Substitutions in a nanobody against a Coriobacteriales FHA domain

The target was an FHA domain-containing protein from Coriobacteriales: MTGEALGINGARCIVGRERAAADVVLRDPNVSRRHAQLTYTGSDWSIEDLNSTNGTLVNNRRISRCPLRDGDLLTFGLSTFEFRG

The starting nanobody, numbered sequentially along its chain, was: EVQLVESGGGLVQPGGSLRLSCAASGFTFSTSYMSWVRQAPGKGLEWVATIGISGSITYYVDSVKGRFTISRDNAKKSLYLQMNSLRAEDTAVYYCARVRMILDFRGIDPKILHRGQGTLVTVSS

Predicted starting complex, target first:
């Protein structure tokens, strides 16, 4: 994909338990193989749950898809992180 | 005031074992991610291991996998590092650290919030 090779808008990152299926690998058995997707549109970050078994929390609220901001608290399985865009 | 007090360091032969302890106070231990980091003589700080709040989720630097085990006891507000099959390159001052887990598209980054004064481990043949 020529546009994506230039590092333009549409950066995406899959969070999951397995290297074969995810860009960020979490060593948490309560995290799905493909758990959630982070997407940067050139101006905003967003997160989408990829039908994970245990769900995705943003600031302790379960989400399907929502915007992300620096400092948001992300929970996947038993693992909690501060997001930095 | 946050305090982290490491103990259990010493002189050991290659192949030997040591168990490090860290007593924590001044913060809510049971909800904090904790790490061991180390500094070899003349070198920078190296991350060694991180443990999640329940103790069930652990991460290790590749050079210590299979040899070191991080653990915690939330009731005693204590962090531990069991070090087996020690090698000369493990010689360092080991620090107990309270960390904030950062996630971005490059990965996981345990940012140090507080660390102790350290305990020296010398592995000498």
């Amino acid at each position: 994909m020529t546009g994506e090779a230039l590092g333009i808008n549409g950066a995406r990152c899959i969070v999951g338990r397995e290297r074969a299926a995810a860009d960020v690998v979490l060593r948490d058995p309560n995290v799905s193989r493909r758990h959630a997707q982070l997407t940067y549109t050139g101006s905003d970050w967003s997160i989408e749950d990829l039908n994970s078994t245990n769900g995705t929390l943003v600031n302790n609220r379960r989400i399907s898809r929502c915007p992300l901001r620096d400092g948001d608290l992300l929970t996947f399985g038993l693992s909690t992180f501060e997001f930095r865009g | 005031e946050v305090q982290l007090v490491e103990s259990g360091g010493g002189l050991v032969q290659p192949g030997g074992s040591l168990r490090l302890s860290c007593a924590a106070s001044g913060f809510t231990f049971s909800t904090s991610y904790m790490s061991w980091v180390r500094q070899a003589p003349g070198k920078g700080l190296e991350w060694v291991a991180t443990i999640g709040i329940s103790g069930s989720i652990t991460y290790y630097v590749d050079s210590v996998k299979g040899r070191f085990t991080i653990s915690r006891d939330n009731a005693k507000k204590s962090l531990y590092l069991q070090m087996n099959s020690l090698r000369a390159e493990d010689t360092a001052v080991y620090y107990c650290a309270r960390v904030r887990m950062i996630l971005d598209f490059r990965g996981i980054d345990p940012k140090i919030l507080h660390r102790g004064q350290g305990t020296l481990v010398t592995v000498s043949s």

All structures and effects on binding described here came from computational prediction, not from experiment.

The first variant, Y59D/D104P, was predicted to be severely damaging. In the parent sequence, Tyr59 of CDR2 lay against target Arg27, and Asp104 of CDR3 against target Arg84. The variant could not be placed reliably on the target. Losing the aromatic ring or constraining the CDR3 backbone with proline could each have been responsible.

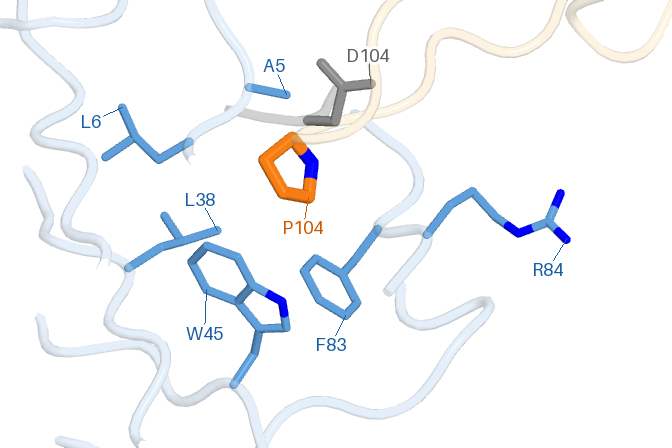
D104P near target Phe83 and Arg84, with the old side chain in gray, the new one in orange and target residues in blue. Dashes in these pictures mark polar contacts in a single prediction; the text goes by what most predictions agree on, which may be fewer bonds.

With Y33T/T58D, predicted affinity fell sharply. Tyr33 of CDR1 had hydrogen-bonded to the backbone of target Thr80, while Thr58 of CDR2 only grazed target Arg27. No dependable complex emerged. Threonine was probably too short to reach as tyrosine had, although the two substitutions could not be judged separately.

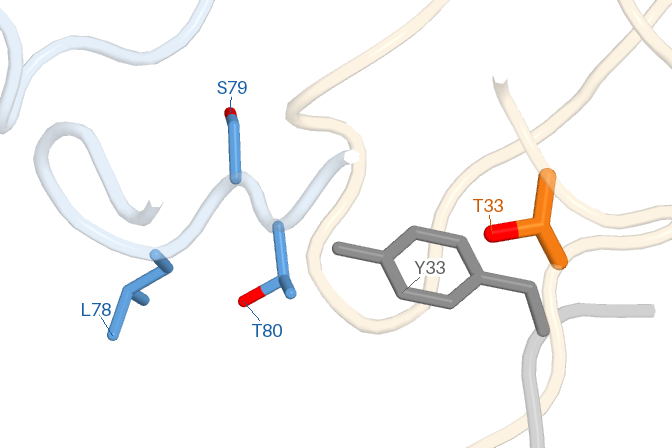
Y33T beside target Leu78, Ser79 and Thr80.

Predicted binding was also greatly reduced by I57Y/M101D. Ile57 of CDR2 had rested on target Asp28 and Leu78, and Met101 of CDR3 had covered target Phe81 while pairing its backbone with that of Glu82. The variant had no well-defined binding mode. A carboxylate would be costly to bury against a phenyl ring, and the larger tyrosine may have crowded its site.

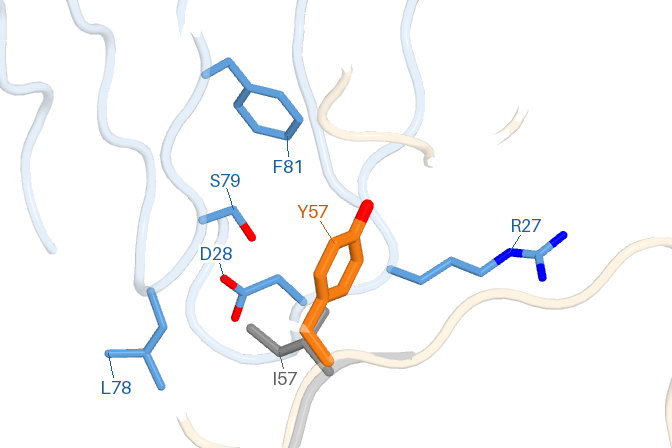
I57Y, with the variant laid onto the parent's pose, near target Arg27, Asp28 and Leu78.

S32Y/P110I was predicted to be advantageous and became the parent sequence. Neither position 32 in CDR1 nor position 110 in CDR3 made a persistent target contact, before or after. The difference appeared around target Arg84, which gained salt bridges to binder Asp104 and Asp109 and no longer had the positive charge of binder Lys111 close by. Removing the proline may have let CDR3 rearrange its charges, but Tyr32 could also have contributed.

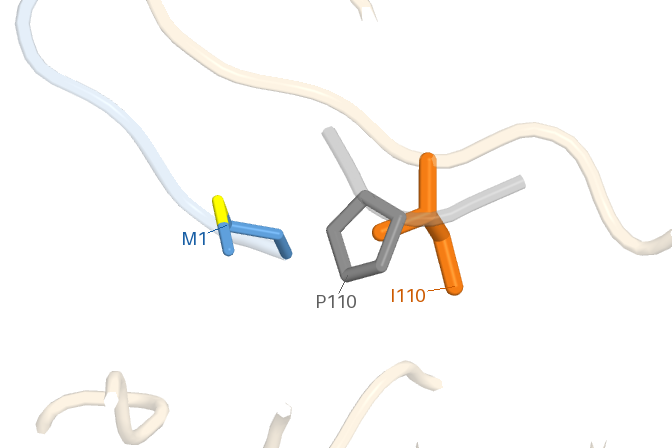
P110I with target Met1.

Against this new parent, M101G/D109G reduced predicted binding. In the binder, Gly101 kept the backbone hydrogen bond to target Glu82 but had no side chain to cover Phe81, and Gly109 gave up the salt bridge to target Arg84. Binder Asp104 lost its bridge too, and binder Ile108 came away from target Val24 and Leu26. Backbone pairing apparently could not make up for the missing side chains, and the glycines may have loosened the loop.

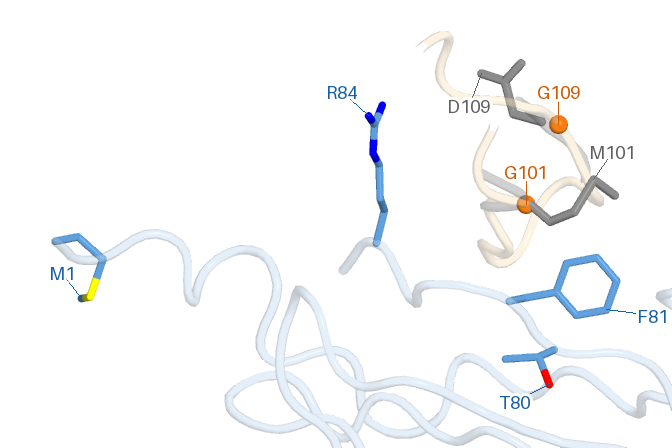
M101G/D109G with target Met1, Phe81 and Arg84.

The single substitution G107L caused a steep fall in predicted affinity. Gly107 of CDR3 had brushed target Glu4, Ala5 and Val24, whereas leucine found no lasting contact. The losses extended to binder Tyr59 against target Arg27, binder Leu103 against target Phe76, and the bridge from binder Asp104 to target Arg84. This suggested that the loop relied on glycine's small size or backbone freedom to seat itself.

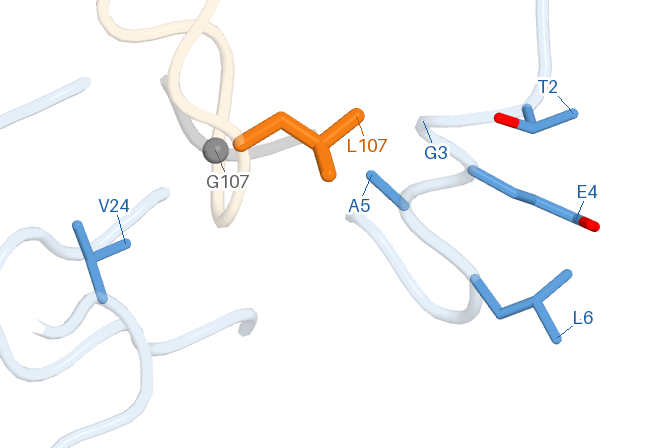
G107L near target Glu4, Ala5 and Val24.

M101L/I110P was predicted to be highly damaging. It replaced the binder methionine lying on target Phe81 and restored proline at position 110, which had no stable contact, and the resulting complex was too uncertain to interpret. Since the starting nanobody had docked with Pro110, branched leucine may have fitted less well than flexible methionine, though the reversion may also have undone the earlier gain.

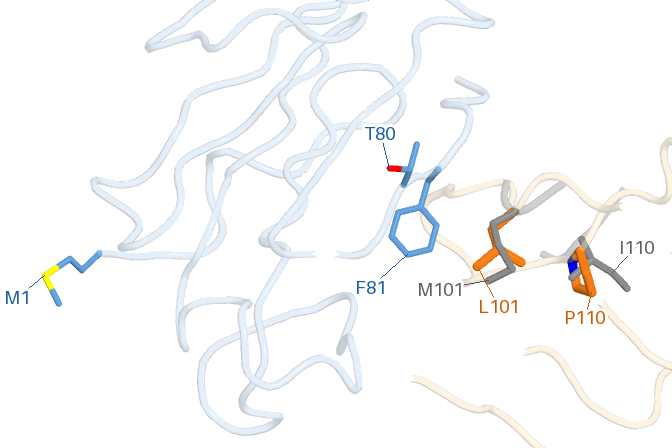
M101L/I110P with target Met1, Thr80 and Phe81.

Predicted affinity rose with Y33F/L103I, and both substitutions were carried forward. Lacking the hydroxyl, binder Phe33 exchanged the hydrogen bond to target Thr80 for packing against Ser79. Binder Ile103 retained the backbone hydrogen bonds to target Glu82 and Arg84 and the contacts with Val24 and Phe81, but touched Val15 instead of Phe76. The nanobody also shifted, bringing its Phe105 onto target Leu38, Thr39 and Tyr40 and drawing its Ile108 off target Val24 and Leu26. Beta-branched isoleucine suits an extended backbone paired with a strand, but either substitution could have driven the improvement.

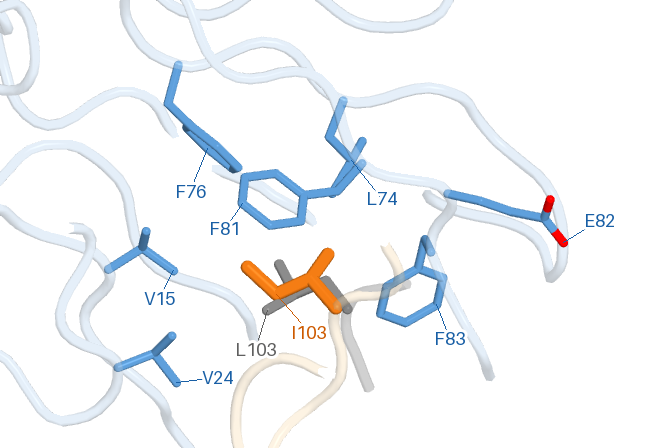
L103I among target Val15, Val24, Phe76 and Phe81.

T58D/F105G lowered predicted affinity. Phe105 of CDR3 had spread over a broad target patch that included Cys13, Leu38, Tyr40 and Trp45, which glycine could only skim. Binder Asp58 kept a backbone hydrogen bond to target Arg27 and added a salt bridge to it, while binder Arg106 and Lys111 picked up target Ile8 and Glu82, respectively. The loss of aromatic packing most likely outweighed these gains.

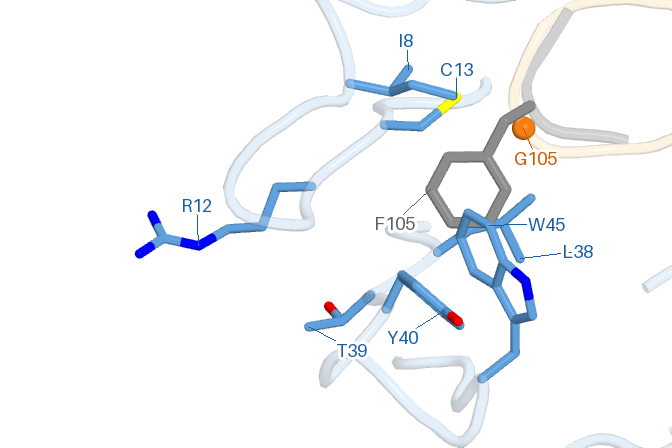
F105G beside target Cys13, Leu38, Tyr40 and Trp45.

On its own, I103Q greatly reduced predicted binding. Binder Ile103 had sat among target Val15, Val24 and Phe81, and with glutamine there was no credible docked arrangement. A polar amide would find few hydrogen-bond partners among these hydrophobic side chains, and displacing it could disturb the backbone pairing with target Glu82 and Arg84.

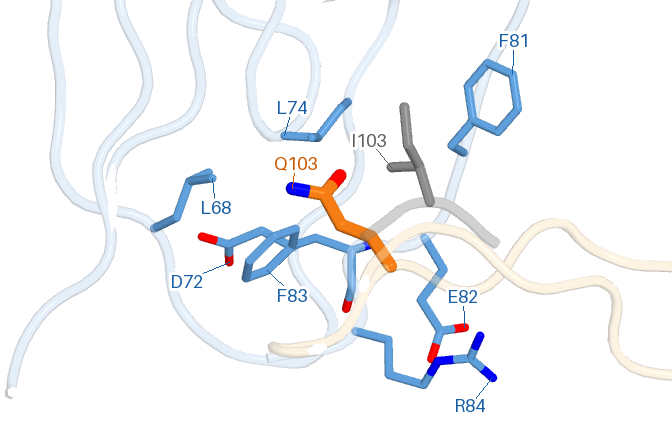
I103Q, with the variant laid onto the parent's pose, near target Leu74, Phe81 and Phe83.

G55N improved predicted binding and joined the parent sequence. Neither glycine nor asparagine at this CDR2 position held a contact with the target, but the neighbouring binder Ser56 now settled against target Pro29. The benefit was therefore probably indirect, through a change in the shape of the loop.

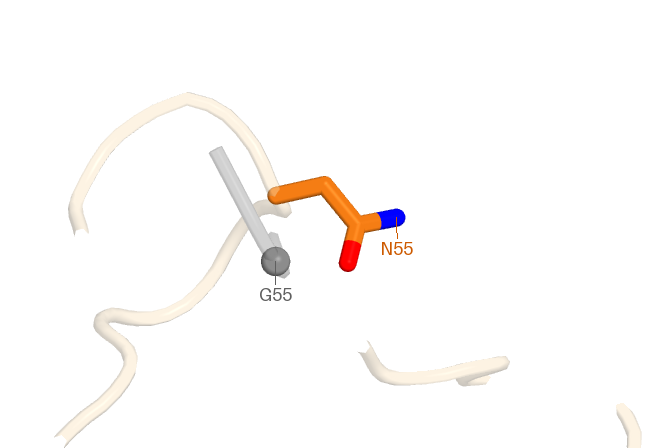
G55N, with no target residue close enough to be drawn.

For I108L/D109G, predicted affinity fell. Binder Leu108 kept the isoleucine's contacts with target Met1 and Phe81, added Val24 and Leu26, and formed a backbone hydrogen bond with target Gly3. However, target Arg84 lost its salt bridges to both binder Asp109 and Asp104, as in the earlier variant containing D109G. The extra packing seemed insufficient to replace that charge pairing, and binder Lys65 also came near the like-charged target Arg27.

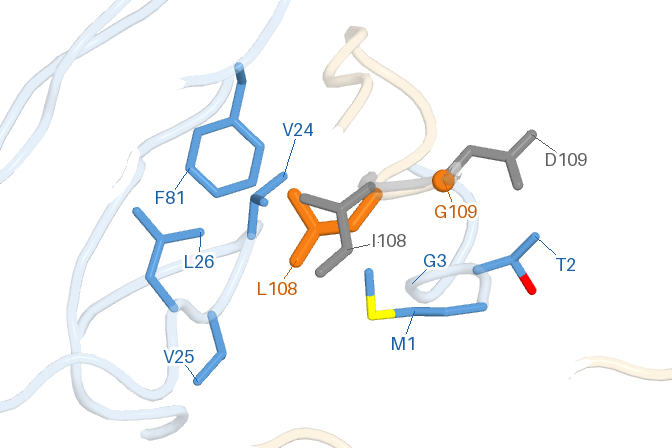
I108L/D109G with target Met1, Gly3, Val24, Leu26 and Phe81.

I103L/R106N was predicted to be tolerated, with binding essentially unchanged, and the parent sequence was retained. Binder Leu103 preserved the backbone pairing and the contact with target Phe81, but not those with Val15, Val24 and Phe83. Binder Asn106 lacked the backbone hydrogen bond that arginine had made to target Gly3. These losses did not explain the neutral result, which suggested that either aliphatic residue could serve at position 103.

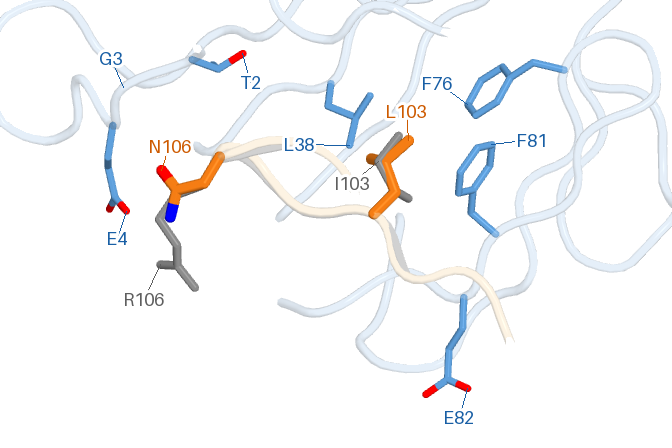
I103L/R106N with target Gly3, Phe76, Phe81 and Glu82.

Predicted binding was reduced with F33T/R100Y. Binder Thr33 no longer reached target Ser79, and Tyr100 of CDR3 still lay against target Glu82 but could not form the arginine's salt bridge. A new contact between binder Ile57 and target Leu78 evidently did not compensate. The missing ring and the missing charge were both plausible causes.

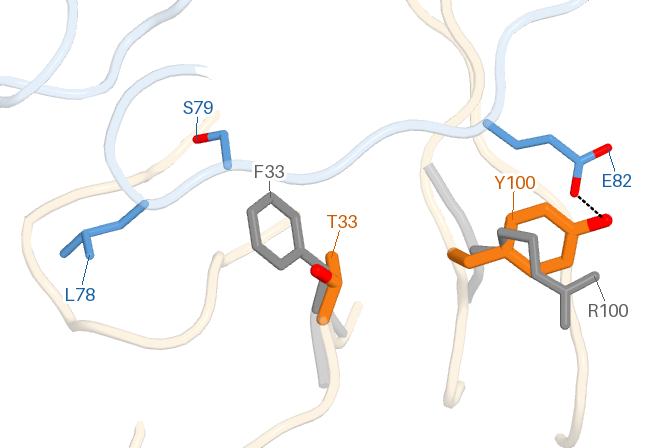
F33T/R100Y with target Leu78, Ser79 and Glu82.

F33Y/D104Q produced a large drop in predicted affinity. The restored binder Tyr33 made only glancing contact with target Leu78, Ser79 and Thr80, without its original hydrogen bond. Binder Gln104 stayed against target Arg84 but, being neutral, lost the salt bridge. Elsewhere, binder Lys65 approached target Arg27 and binder Ile103 gained target Phe76. The result again pointed to charge pairing at Arg84, although the hydroxyl at position 33 may have shared the blame.

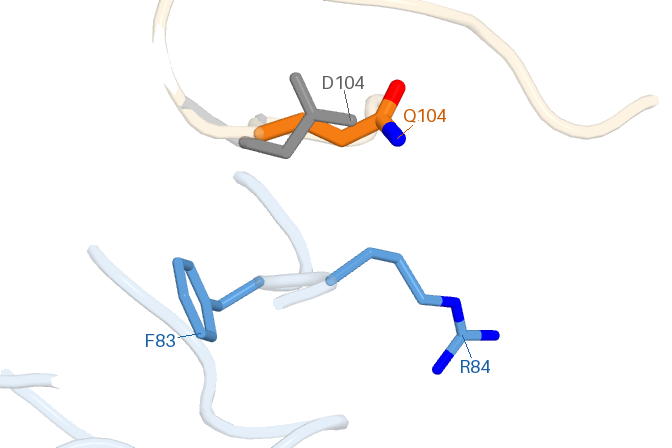
D104Q beside target Phe83 and Arg84.

I103Q, tried again in the parent that now carried Asn55, was once more predicted to be severely damaging. The binder isoleucine had been enclosed by target Val15, Val24, Phe81 and Phe83, and glutamine again left the nanobody without a reliable placement, reinforcing the inference that this site needed a hydrophobic side chain.

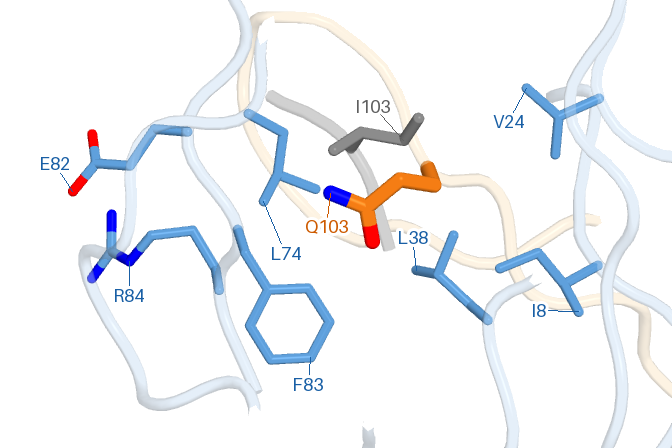
I103Q near target Val24, Leu74 and Phe83.

The best design carried S32Y/Y33F/G55N/L103I/P110I. Its predicted binding was greatly improved over the starting nanobody, and its interface was modelled with confidence. Its sequence was: EVQLVESGGGLVQPGGSLRLSCAASGFTFSTYFMSWVRQAPGKGLEWVATIGISNSITYYVDSVKGRFTISRDNAKKSLYLQMNSLRAEDTAVYYCARVRMIIDFRGIDIKILHRGQGTLVTVSS

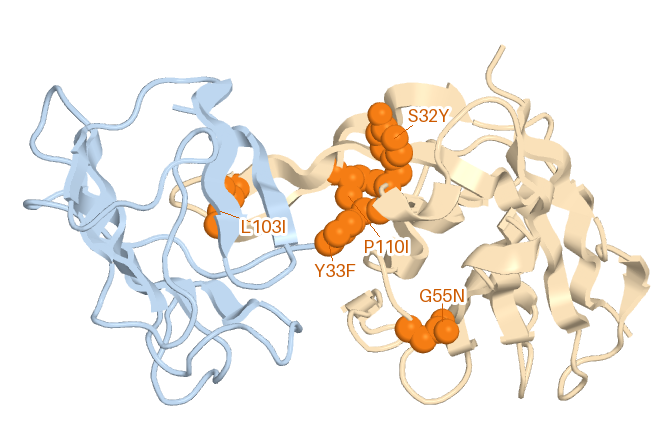
The final complex, with the target in pale blue, the binder in pale orange and the side chains that differ from the start as orange spheres.

Overall, the predictions favored a binder whose CDR3 paired its backbone with target Glu82 and Arg84 and laid hydrophobic side chains on the adjoining strands. That meant methionine at binder position 101 over target Phe81, isoleucine or leucine at 103 in the adjacent hydrophobic site, and phenylalanine at 105 against the patch around target Trp45. They also favored complementary charges alongside this core, with binder Arg100 facing target Glu82 and binder Asp104 and Asp109 facing target Arg84. Outside CDR3, binder Phe33 met target Ser79, and binder Ser56, Ile57 and Tyr59 lined the target loop from Arg27 to Pro29, probably helped indirectly by binder Asn55.

The clearest things to avoid, each shown by a single substitution, were polar glutamine at binder position 103 and bulky leucine in place of Gly107. With less certainty, because the evidence came from paired substitutions, the predictions also disfavored replacing Met101, removing the rings at 33 and 105, and neutralizing the binder charges that faced target Glu82 and Arg84.